# Design review: an antibody Fv against toxin HicA

The target is toxin HicA from Candidatus Nomurabacteria, possibly a single domain of it: MPKVPNYKQLHSVLTSLGFKIIRQKGSHVQYFNGSICITIPKHSNREVSIGVFLEVLKKLNINKDQFWKI

The starting Fv, with heavy (HC) and light (LC) chains each numbered sequentially: VH: QVQLQESGPGLVKPSETLSVTCTVSGGSISNESYNWGWIRQPPGKGLEWIGSILDEEHPEYNPSLKSRVTISVDTSKNQFSLKLSSVTAADTAVYYCARLLIYGFDITSSHDEVSDDHWGQGTLVTVSS VL: DIQMTQSPSTLSASVGDSVTITCRASQSIFTYLAWYQQKPGKAPKLLIYKASDLYSGVPSRFSGSGSGTEFTLTISSLQPDDFATYYCQQTLLAPWTFGQGTKLEIK

Backbone model:
């Protein structure tokens, strides 16, 4: 099974990349770092779905090895 | 088409506050999808990002200037302004306002947006006695 | 702060040449890099964002590449309009620092 972050781990990586939460509309959390704005679903308090994780990697243009080293 | 125009006094005395206002036309500053920034360039030198703002609750400032800089928005006049306190000769520069590029990604809908990047013409502010 | 270093500082070339400008970051910025063109007395204009994405309206003779700490802007088949100063900017972490610039002059 591929390793998938929980929401806390995802948040920590985003914070390390300079993102801050600027809005939360229902289950959607909006992160902004001054140039990139990413809206992410928060439906679970434990694991982020593999689909959300892979899409975040794609949009940030990083691979999973890079993600886990941040 | 959006246009940005800087205005303000071209001469400021040392220790006083530098103030520049950007007037936006052909678009609304109230649009939450845009990042409004200030960039400066000393004569003959490179570019320095001063700060930017989505709205009054989400400003971002260059740490080197953070203690002296404020960016504010006046939605009724469709303007945003820069104030830089306690200026010295080192603050002499061309000051640009801009609507800065934002990459917007919505992971849940695969909806991606890219805002435009548009700069004003710049205004020289000289700090001199 | 992330330091951005451009090379060369000045570049001389002729119309029709191809040139490459390099930008180096003091730490990995992944692909969060922009290239701007600036002519005397005018505001910078965005050319490339996200290291390699061509901004709307920019001619295809401009291209960008790179990731991590080393990036290049390539201008193929130089035109008279291309003689200007070029800046890279990292867009990962505030402050969004610029390189010191590369002046492209006509030979």
């Amino acid at each position: 099974m591929p390793k998938v972050p929980n929401y806390k781990q995802l948040h920590s990586v985003l914070t390390s990349l300079g993102f801050k939460i600027i809005r939360q509309k229902g289950s959607h959390v909006q992160y902004f770092n001054g140039s990139i704005c990413i809206t992410i679903p928060k439906h679970s308090n434990r694991e982020v779905s593999i689909g959300v994780f892979l899409e975040v990697l794609k949009k940030l243009n990083i691979n999973k090895d890079q993600f886990w080293k941040i | 088409q959006v246009q940005l125009q800087e205005s303000g006094p071209g001469l400021v005395k040392p220790s006083e506050t530098l103030s520049v206002t950007c007037t936006v036309s052909g678009g609304s500053i109230s649009n939450e999808s845009y990042n409004w920034g200030w960039i400066r360039q000393p004569p003959g030198k490179g570019l320095e990002w001063i700060g930017s703002i989505l709205d009054e609750e989400h400003p971002e400032y260059n740490p080197s200037l953070k203690s002296r800089v404020t960016i504010s928005v006046d939605t009724s006049k469709n303007q945003f302004s820069l104030k830089l306190s306690s200026v010295t000769a080192a603050d002499t520069a061309v000051y640009y306002c801009a609507r800065l590029l934002i990459y917007g990604f919505d992971i849940t809908s695969s909806h991606d947006e890219v805002s435009d990047d548009h700069w004003g013409q710049g205004t020289l502010v000289t700090v001199s006695s | 702060d992330i330091q951005m270093t451009q090379s060369p500082s000045t570049l001389s070339a002729s119309v029709g040449d191809s040139v490459t400008i390099t930008c180096r970051a003091s730490q990995s910025i992944f692909t969060y890099l922009a290239w701007y063109q600036q002519k005397p007395g005018k505001a910078p204009k965005l050319l490339i964002y996200k290291a390699s994405d061509l901004y709307s309206g920019v001619p295809s003779r401009f291209s960008g590449s790179g990731s991590g700490t080393e990036f290049t802007l390539t201008i193929s088949s130089l035109q008279p309009d291309d003689f200007a100063t070029y800046y890279c900017q990292q867009t990962l972490l505030a402050p969004w620092t610029f390189g010191q610039g590369t002046k492209l002059e006509i030979k």

Nothing here is measured: all structures and outcomes are computed predictions.

## HC I107L + HC T108M + LC L92W

In CDR-H3, HC I107 nestles among target I38, I40, P41, V52, E55, V56 and K59, while HC T108 hydrogen-bonds to target H28. LC L92 rests against target L17.

Predicted affinity is lower, so the starting design remains the running best. HC L107 keeps its backbone bond to target T39 but loses target I38, P41, V52 and V56. HC M108 gives up the hydrogen bond, while LC W92 adds target I36. Isoleucine's shape may suit the hollow between the target's strand and helix better, though no edit is isolated.

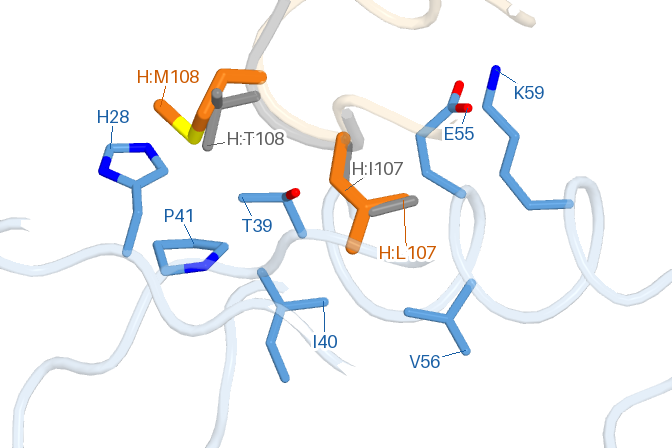
HC I107L + HC T108M near target H28, I40, P41 and V56, with old side chains gray, new ones orange and target residues blue. Only one of the repeated predictions is pictured each time, with dashes for its possible hydrogen bonds; only those that persist from model to model count as bonds in the text.

## HC N35L + HC F105Y + LC K50Y

HC N35 hydrogen-bonds to the backbone of target G34. HC F105 lies against target I36, I38 and K59 and pairs its backbone with target C37 and T39. LC K50 grazes target K59.

This mutant has lower predicted affinity and is dropped. HC L35 loses its hydrogen bond, and HC Y105 loses the backbone pairing, touching only target C37. LC Y50 reaches target N61. The added hydroxyl at HC 105 may fit poorly in a largely nonpolar site.

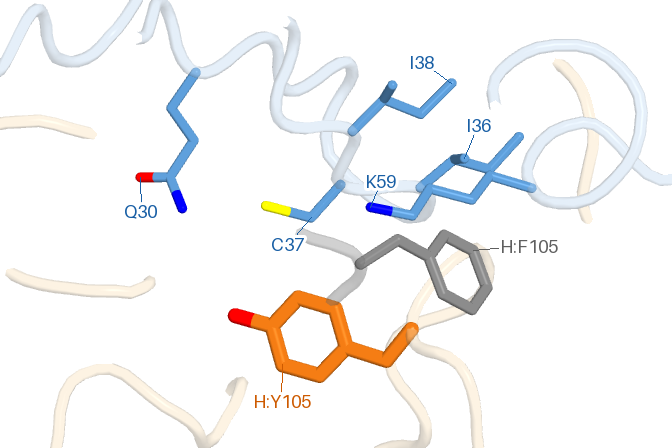
HC F105Y beside target I36, C37, I38 and K59.

## HC D55P + HC Y103W + LC F30L

HC D55 brushes target R23. HC Y103 makes backbone bonds to target S35 and C37 and leans on target I36. LC F30 covers target L17, I62, Q66 and I70.

The running best stays, as predicted affinity is lower. HC W103 reproduces the tyrosine's contacts, but LC L30 retains only target I62. HC P55 has no lasting contact, and nearby HC H58 lets go of target I22. Reduced LC packing or a proline-distorted CDR-H2 could be responsible.

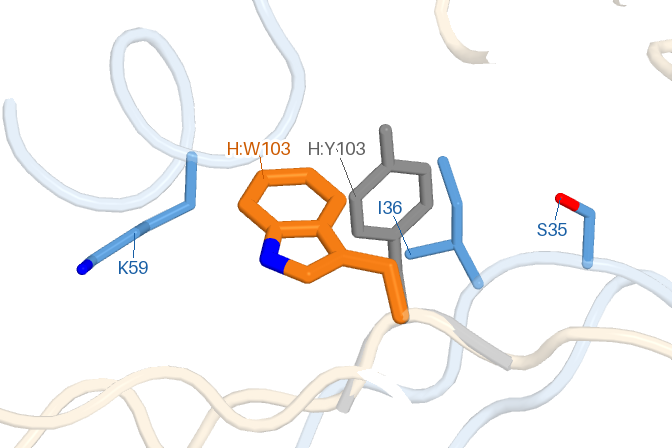
HC Y103W with target S35, I36 and K59.

## HC I102L

HC I102, in CDR-H3, sits against the ring of target F32.

Predicted affinity is essentially unchanged, and isoleucine stays. The leucine touches target F32, S35 and I36, while HC N35 loses contact with that ring. Either aliphatic shape seems acceptable here, and touching more residues brings no evident benefit.

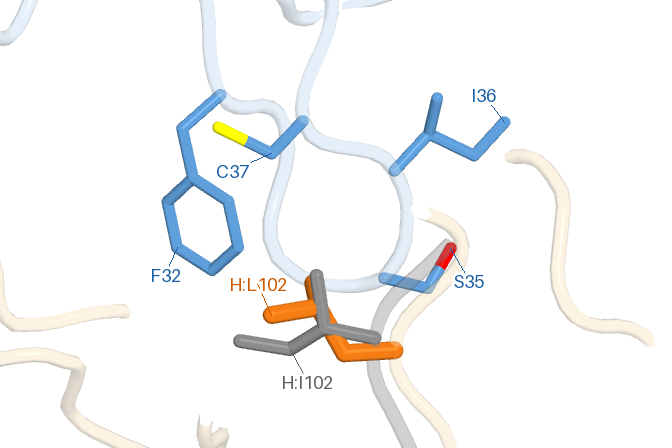
HC I102L among target F32, S35, I36 and C37.

## HC Y103T + HC I107M + LC F30I

HC Y103 leans on target I36, HC I107 fills the strand–helix hollow, and LC F30 spans target L17, I62, Q66 and I70.

Predicted affinity comes out lower, and nothing is kept. Both HC positions preserve their backbone bonds, but HC T103 loses target I36 and HC M107 loses target I38, P41 and K59. LC I30 touches only target I62. Backbone pairing apparently needs good side-chain packing around it.

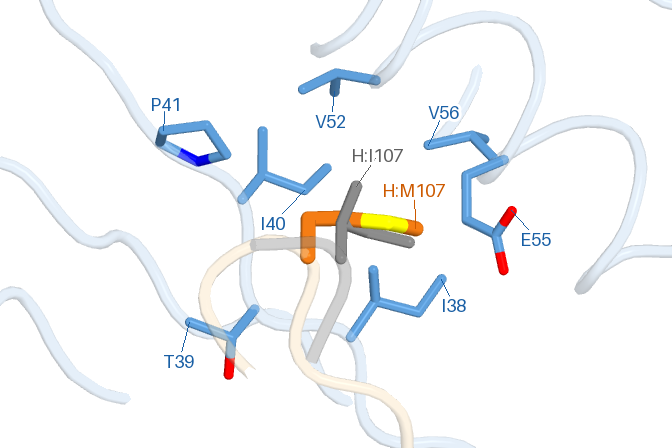
HC I107M amid target I38, I40, P41, V52, E55 and V56.

## HC E60Y + HC S110G + LC L93R

HC E60, in CDR-H2, forms a salt bridge with target K20. HC S110 has no persistent target contact, and LC L93 touches target L17.

Predicted affinity is much higher, and this mutant becomes the running best. HC Y60 trades the salt bridge for a hydrogen bond to the backbone of target F32 and lies along target F32, N33 and G34. HC G110 stays clear of the target, and LC R93 only skims target L17. A ring covering the target's turn plausibly offers more than an exposed charge pair, but the other edits may share the credit.

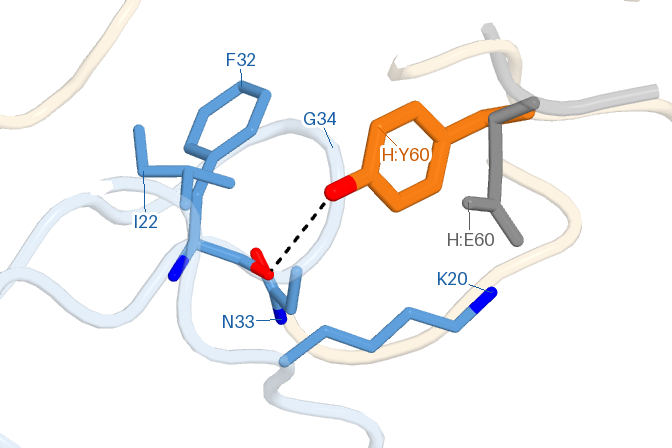
HC E60Y near target K20, F32, N33 and G34.

## HC H58Y + HC I102R + HC D106S

HC H58 contacts target I22, HC I102 meets target F32, and HC D106 rests on target T39.

The mutant is set aside with much lower predicted affinity. HC Y58 adds a hydrogen bond to the backbone of target I22, HC R102 still meets target F32, and HC S106 hardly reaches target T39. These contacts do not explain so large a drop. One possibility is the cost of burying arginine's charge where isoleucine and leucine both fit.

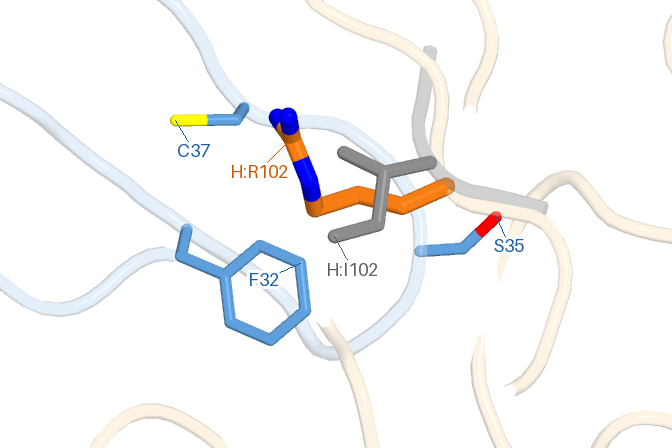
HC I102R next to target F32, S35 and C37.

## HC S52L + HC D106Y + LC R93P

HC S52 grazes target G34, HC D106 contacts target T39, and LC R93 skims target L17.

Together the edits give much lower predicted affinity and are discarded. HC L52 presses on target G34, while HC Y106 and LC P93 keep their predecessors' contacts. HC Y60 loses target N33 and G34, suggesting that the leucine crowds it off the turn. Proline may also strain CDR-L3.

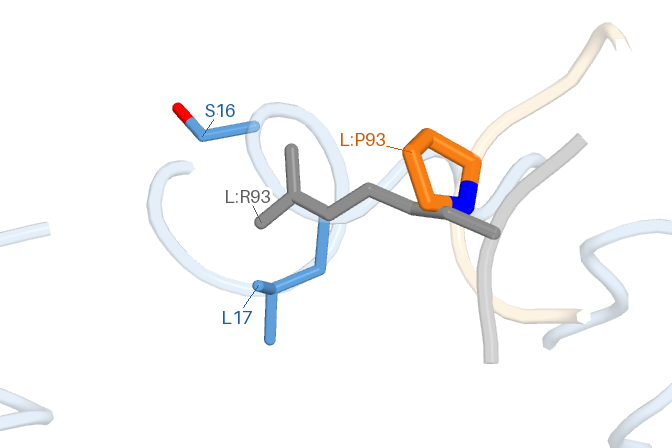
LC R93P beside target S16 and L17.

## HC L54F + HC Y103D + LC T31S

HC L54 lies against target I22 and F32. HC Y103 pairs with the target strand and touches target I36, while LC T31 has no stable contact in the running best.

Predicted affinity is far lower, and the running best stands. HC D103 keeps the pairing and gains a salt bridge to target K59, HC F54 retains its neighbours, and LC S31 brushes target N61. However, HC Y60 loses its hydrogen bond and its hold on target N33 and G34. That loss, or a carboxylate beside nonpolar target I36, may outweigh the salt bridge.

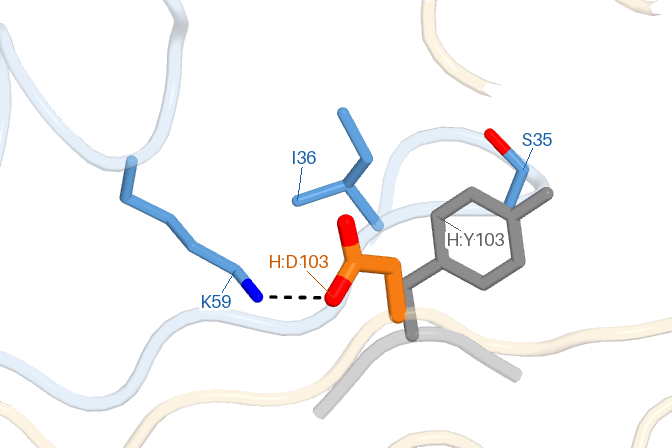
HC Y103D with target S35, I36 and K59.

## HC S33T + HC F105I + LC W96L

HC S33 makes no consistent contact. The ring of HC F105 now touches target I36 and K59, and LC W96 covers target N33, G34 and S35.

With higher predicted affinity, this mutant takes over as the running best. HC T33 hydrogen-bonds to target R23, and HC I105 adds target I38 while preserving the backbone pairing. LC L96 only grazes the turn, but LC A94 gains a backbone bond to target N33, as does HC G110 to target K59. Smaller side chains at HC 105 and LC 96 may let the loops settle closer, although their effects are not separated.

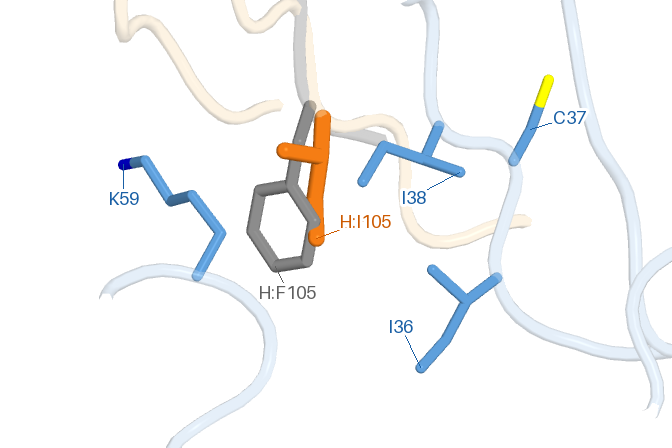
HC F105I against target I36, C37, I38 and K59.

## HC P59Q + HC T108W + LC A94G

HC P59 lightly touches target K20, HC T108 hydrogen-bonds to target H28, and LC A94 has its backbone bond to target N33.

Predicted affinity is lower, so none is carried forward. HC Q59 gains a backbone bond to target K20. HC W108 spreads over target H28, T39, I40 and P41 without the threonine's hydrogen bond, and the bonds from LC 94 and HC G110 disappear. Broader packing seemingly fails to repay the lost polar contacts.

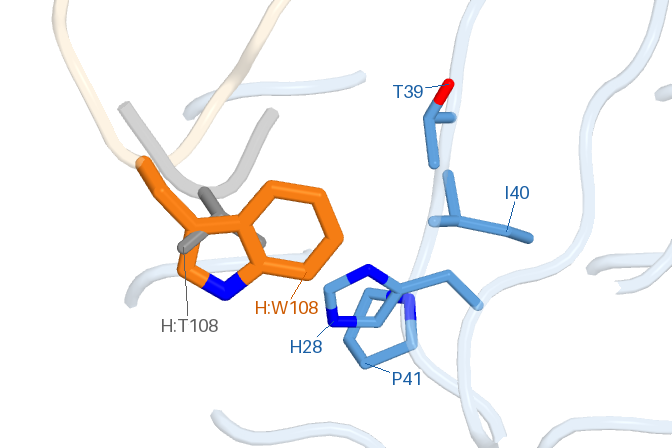
HC T108W by target H28, T39, I40 and P41.

## HC L54N

HC L54, in CDR-H2, bridges the side chains of target I22 and F32.

This edit alone lowers predicted affinity, and leucine stays. The asparagine keeps target F32 but loses target I22, while HC D55 gains a salt bridge to target R23. A polar amide is probably a poor cover for this hydrophobic face of the target's sheet.

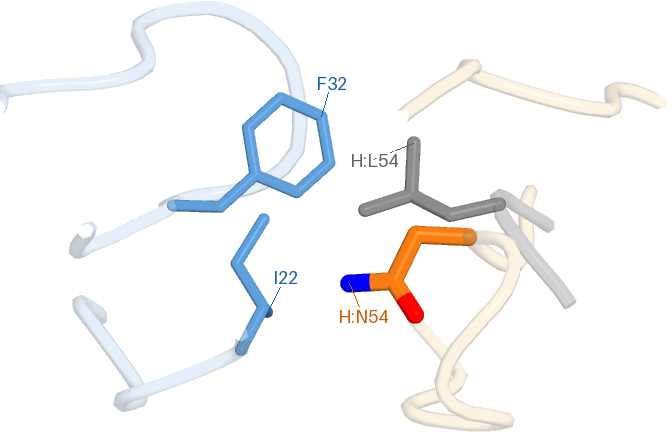
HC L54N with target I22 and F32.

## HC L54P + HC Y60F + HC Y103S

HC L54 covers target I22 and F32, and HC Y60 hydrogen-bonds to the latter's backbone. HC Y103 pairs with target S35 and C37 and contacts target I36.

Much lower predicted affinity rules this mutant out. HC P54 keeps its contacts, and HC F60 stays on the turn but lacks the hydroxyl for the hydrogen bond. HC S103 loses target I36 and the bond to target C37, while HC I105 slips off target I36 and I38. CDR-H2 and CDR-H3 probably both contribute to the drop.

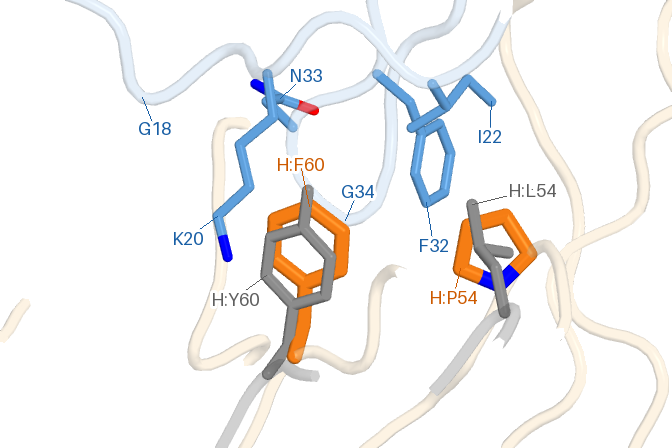
HC Y60F + HC L54P near target K20, I22, F32, N33 and G34.

## HC T33S + HC I102L + LC F30L

HC T33 hydrogen-bonds to target R23, HC I102 touches target F32, and LC F30 now rests on target N61.

The result is lower predicted affinity, leaving the running best in place. Both leucines keep those contacts, but HC S33 loses the hydrogen bond. Since HC I102L alone is neutral in the starting design, suspicion falls on that lost bond or on LC F30L.

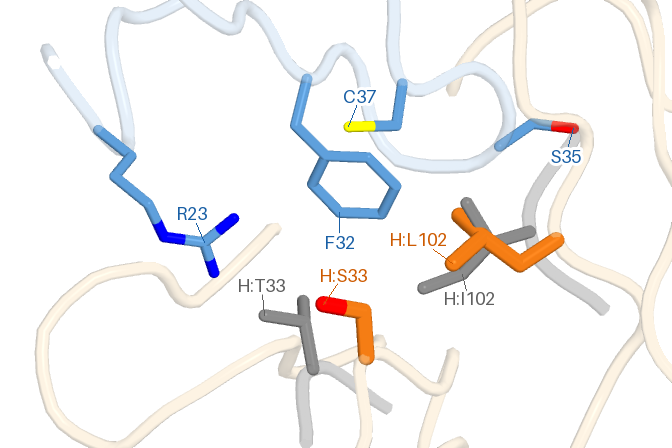
HC I102L + HC T33S with target R23, F32, S35 and C37.

## HC Y103G + HC T108N + LC T91E

HC Y103 leans on target I36, HC T108 hydrogen-bonds to target H28, and the backbone of LC T91 bonds to target S35.

Predicted affinity ends up much lower, and the edits are dropped. HC G103 and LC E91 preserve their backbone bonds, but target I36 loses both HC 103 and HC I105, and HC N108 has no lasting contact. Glycine probably uncovers target I36 and loosens the loop; the new charge near the target's turn may add to the cost.

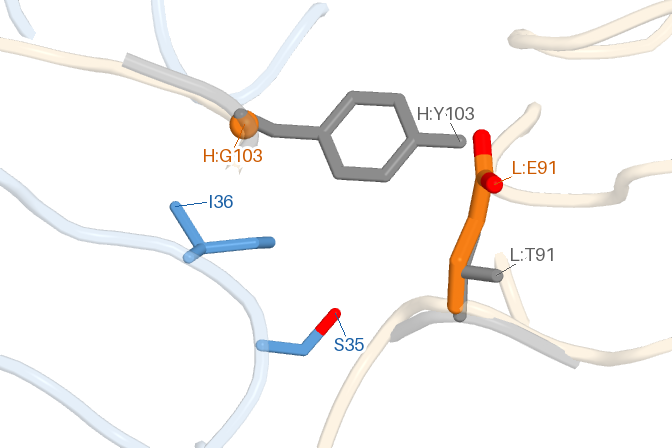
HC Y103G + LC T91E beside target S35 and I36, with the old binder laid onto the new pose.

## LC F30M

LC F30, in CDR-L1, contacts only target N61 in the running best.

Predicted affinity is higher, and the edit joins the running best. The methionine touches target L60 as well as N61, while HC D112 loses its packing against target K59. A flexible, unbranched side chain may follow the end of the target helix better than a rigid ring. Neither leucine nor isoleucine reaches target L60 from here in the earlier mutants.

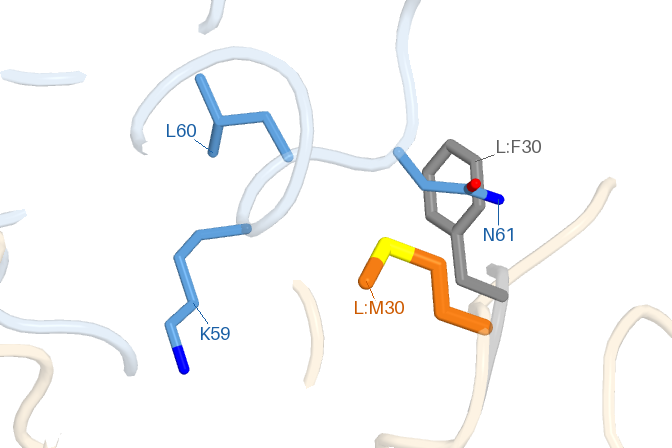
LC F30M alongside target K59, L60 and N61.

## HC L54F + HC H58N + LC T91D

HC L54 touches target I22 and F32, HC H58 also meets target I22, and LC T91 bonds through its backbone to target S35.

This combination is not kept, as its predicted affinity is lower. Every edited position retains its partners, so the contacts do not explain the result.

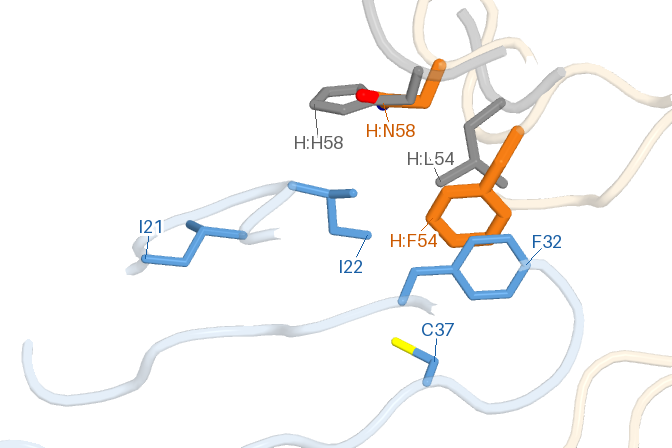
HC L54F + HC H58N near target I21, I22, F32 and C37.

## HC I105W

HC I105 fits against target I36, I38 and K59, with its backbone paired to target C37 and T39.

Predicted affinity is much lower, and isoleucine remains. The tryptophan keeps the pairing but trades target I36 for E55. Further along, HC I107 loses packing with target T39 and P41, and HC T108 loses its bond to target H28. The indole is probably too bulky, displacing the neighbouring stretch of CDR-H3.

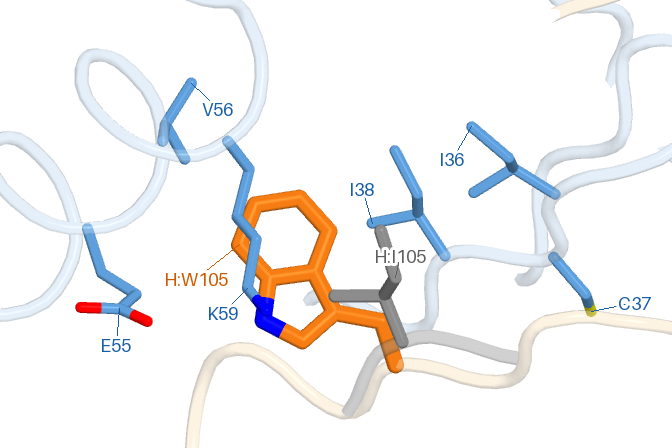
HC I105W among target I36, I38, E55 and K59.

## Final design: HC S33T + HC E60Y + HC F105I + HC S110G + LC F30M + LC L93R + LC W96L

The overall best has much higher predicted affinity than the start, and its interface is modelled with confidence.

Its sequence: VH: QVQLQESGPGLVKPSETLSVTCTVSGGSISNETYNWGWIRQPPGKGLEWIGSILDEEHPYYNPSLKSRVTISVDTSKNQFSLKLSSVTAADTAVYYCARLLIYGIDITSGHDEVSDDHWGQGTLVTVSS VL: DIQMTQSPSTLSASVGDSVTITCRASQSIMTYLAWYQQKPGKAPKLLIYKASDLYSGVPSRFSGSGSGTEFTLTISSLQPDDFATYYCQQTLRAPLTFGQGTKLEIK

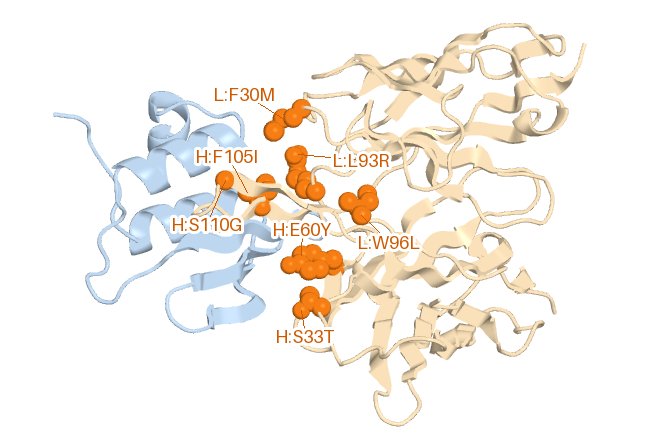
The final complex, with the target pale blue, the binder pale orange and side chains that differ from the start as orange spheres.

## What HicA wants from a binder

The predictions favor a CDR-H3 that pairs with target S35, C37 and T39 through the backbone of HC 103, 105 and 107, supported by well-fitted side chains. The favored set is tyrosine at HC 103 over target I36, isoleucine at HC 105 and 107 between strand and helix, and threonine at HC 108 for target H28. HC G110 and HC D112 engage target K59.

Around target I22 and F32, they favor leucine at HC 54, isoleucine or leucine at HC 102, and tyrosine at HC 60 for both ring and hydroxyl. HC T33 bonds to target R23, the CDR-L3 backbone holds target N33 and S35, and methionine at LC 30 suits target L60 and N61.

Single edits argue against polar asparagine at HC 54 and bulky tryptophan at HC 105. Most other preferences rest on combined edits and are less certain: they disfavor charge at HC 102, HC 103 or LC 91, new prolines in the contact loops, and trading the hydrogen bond at HC 108 for bulk.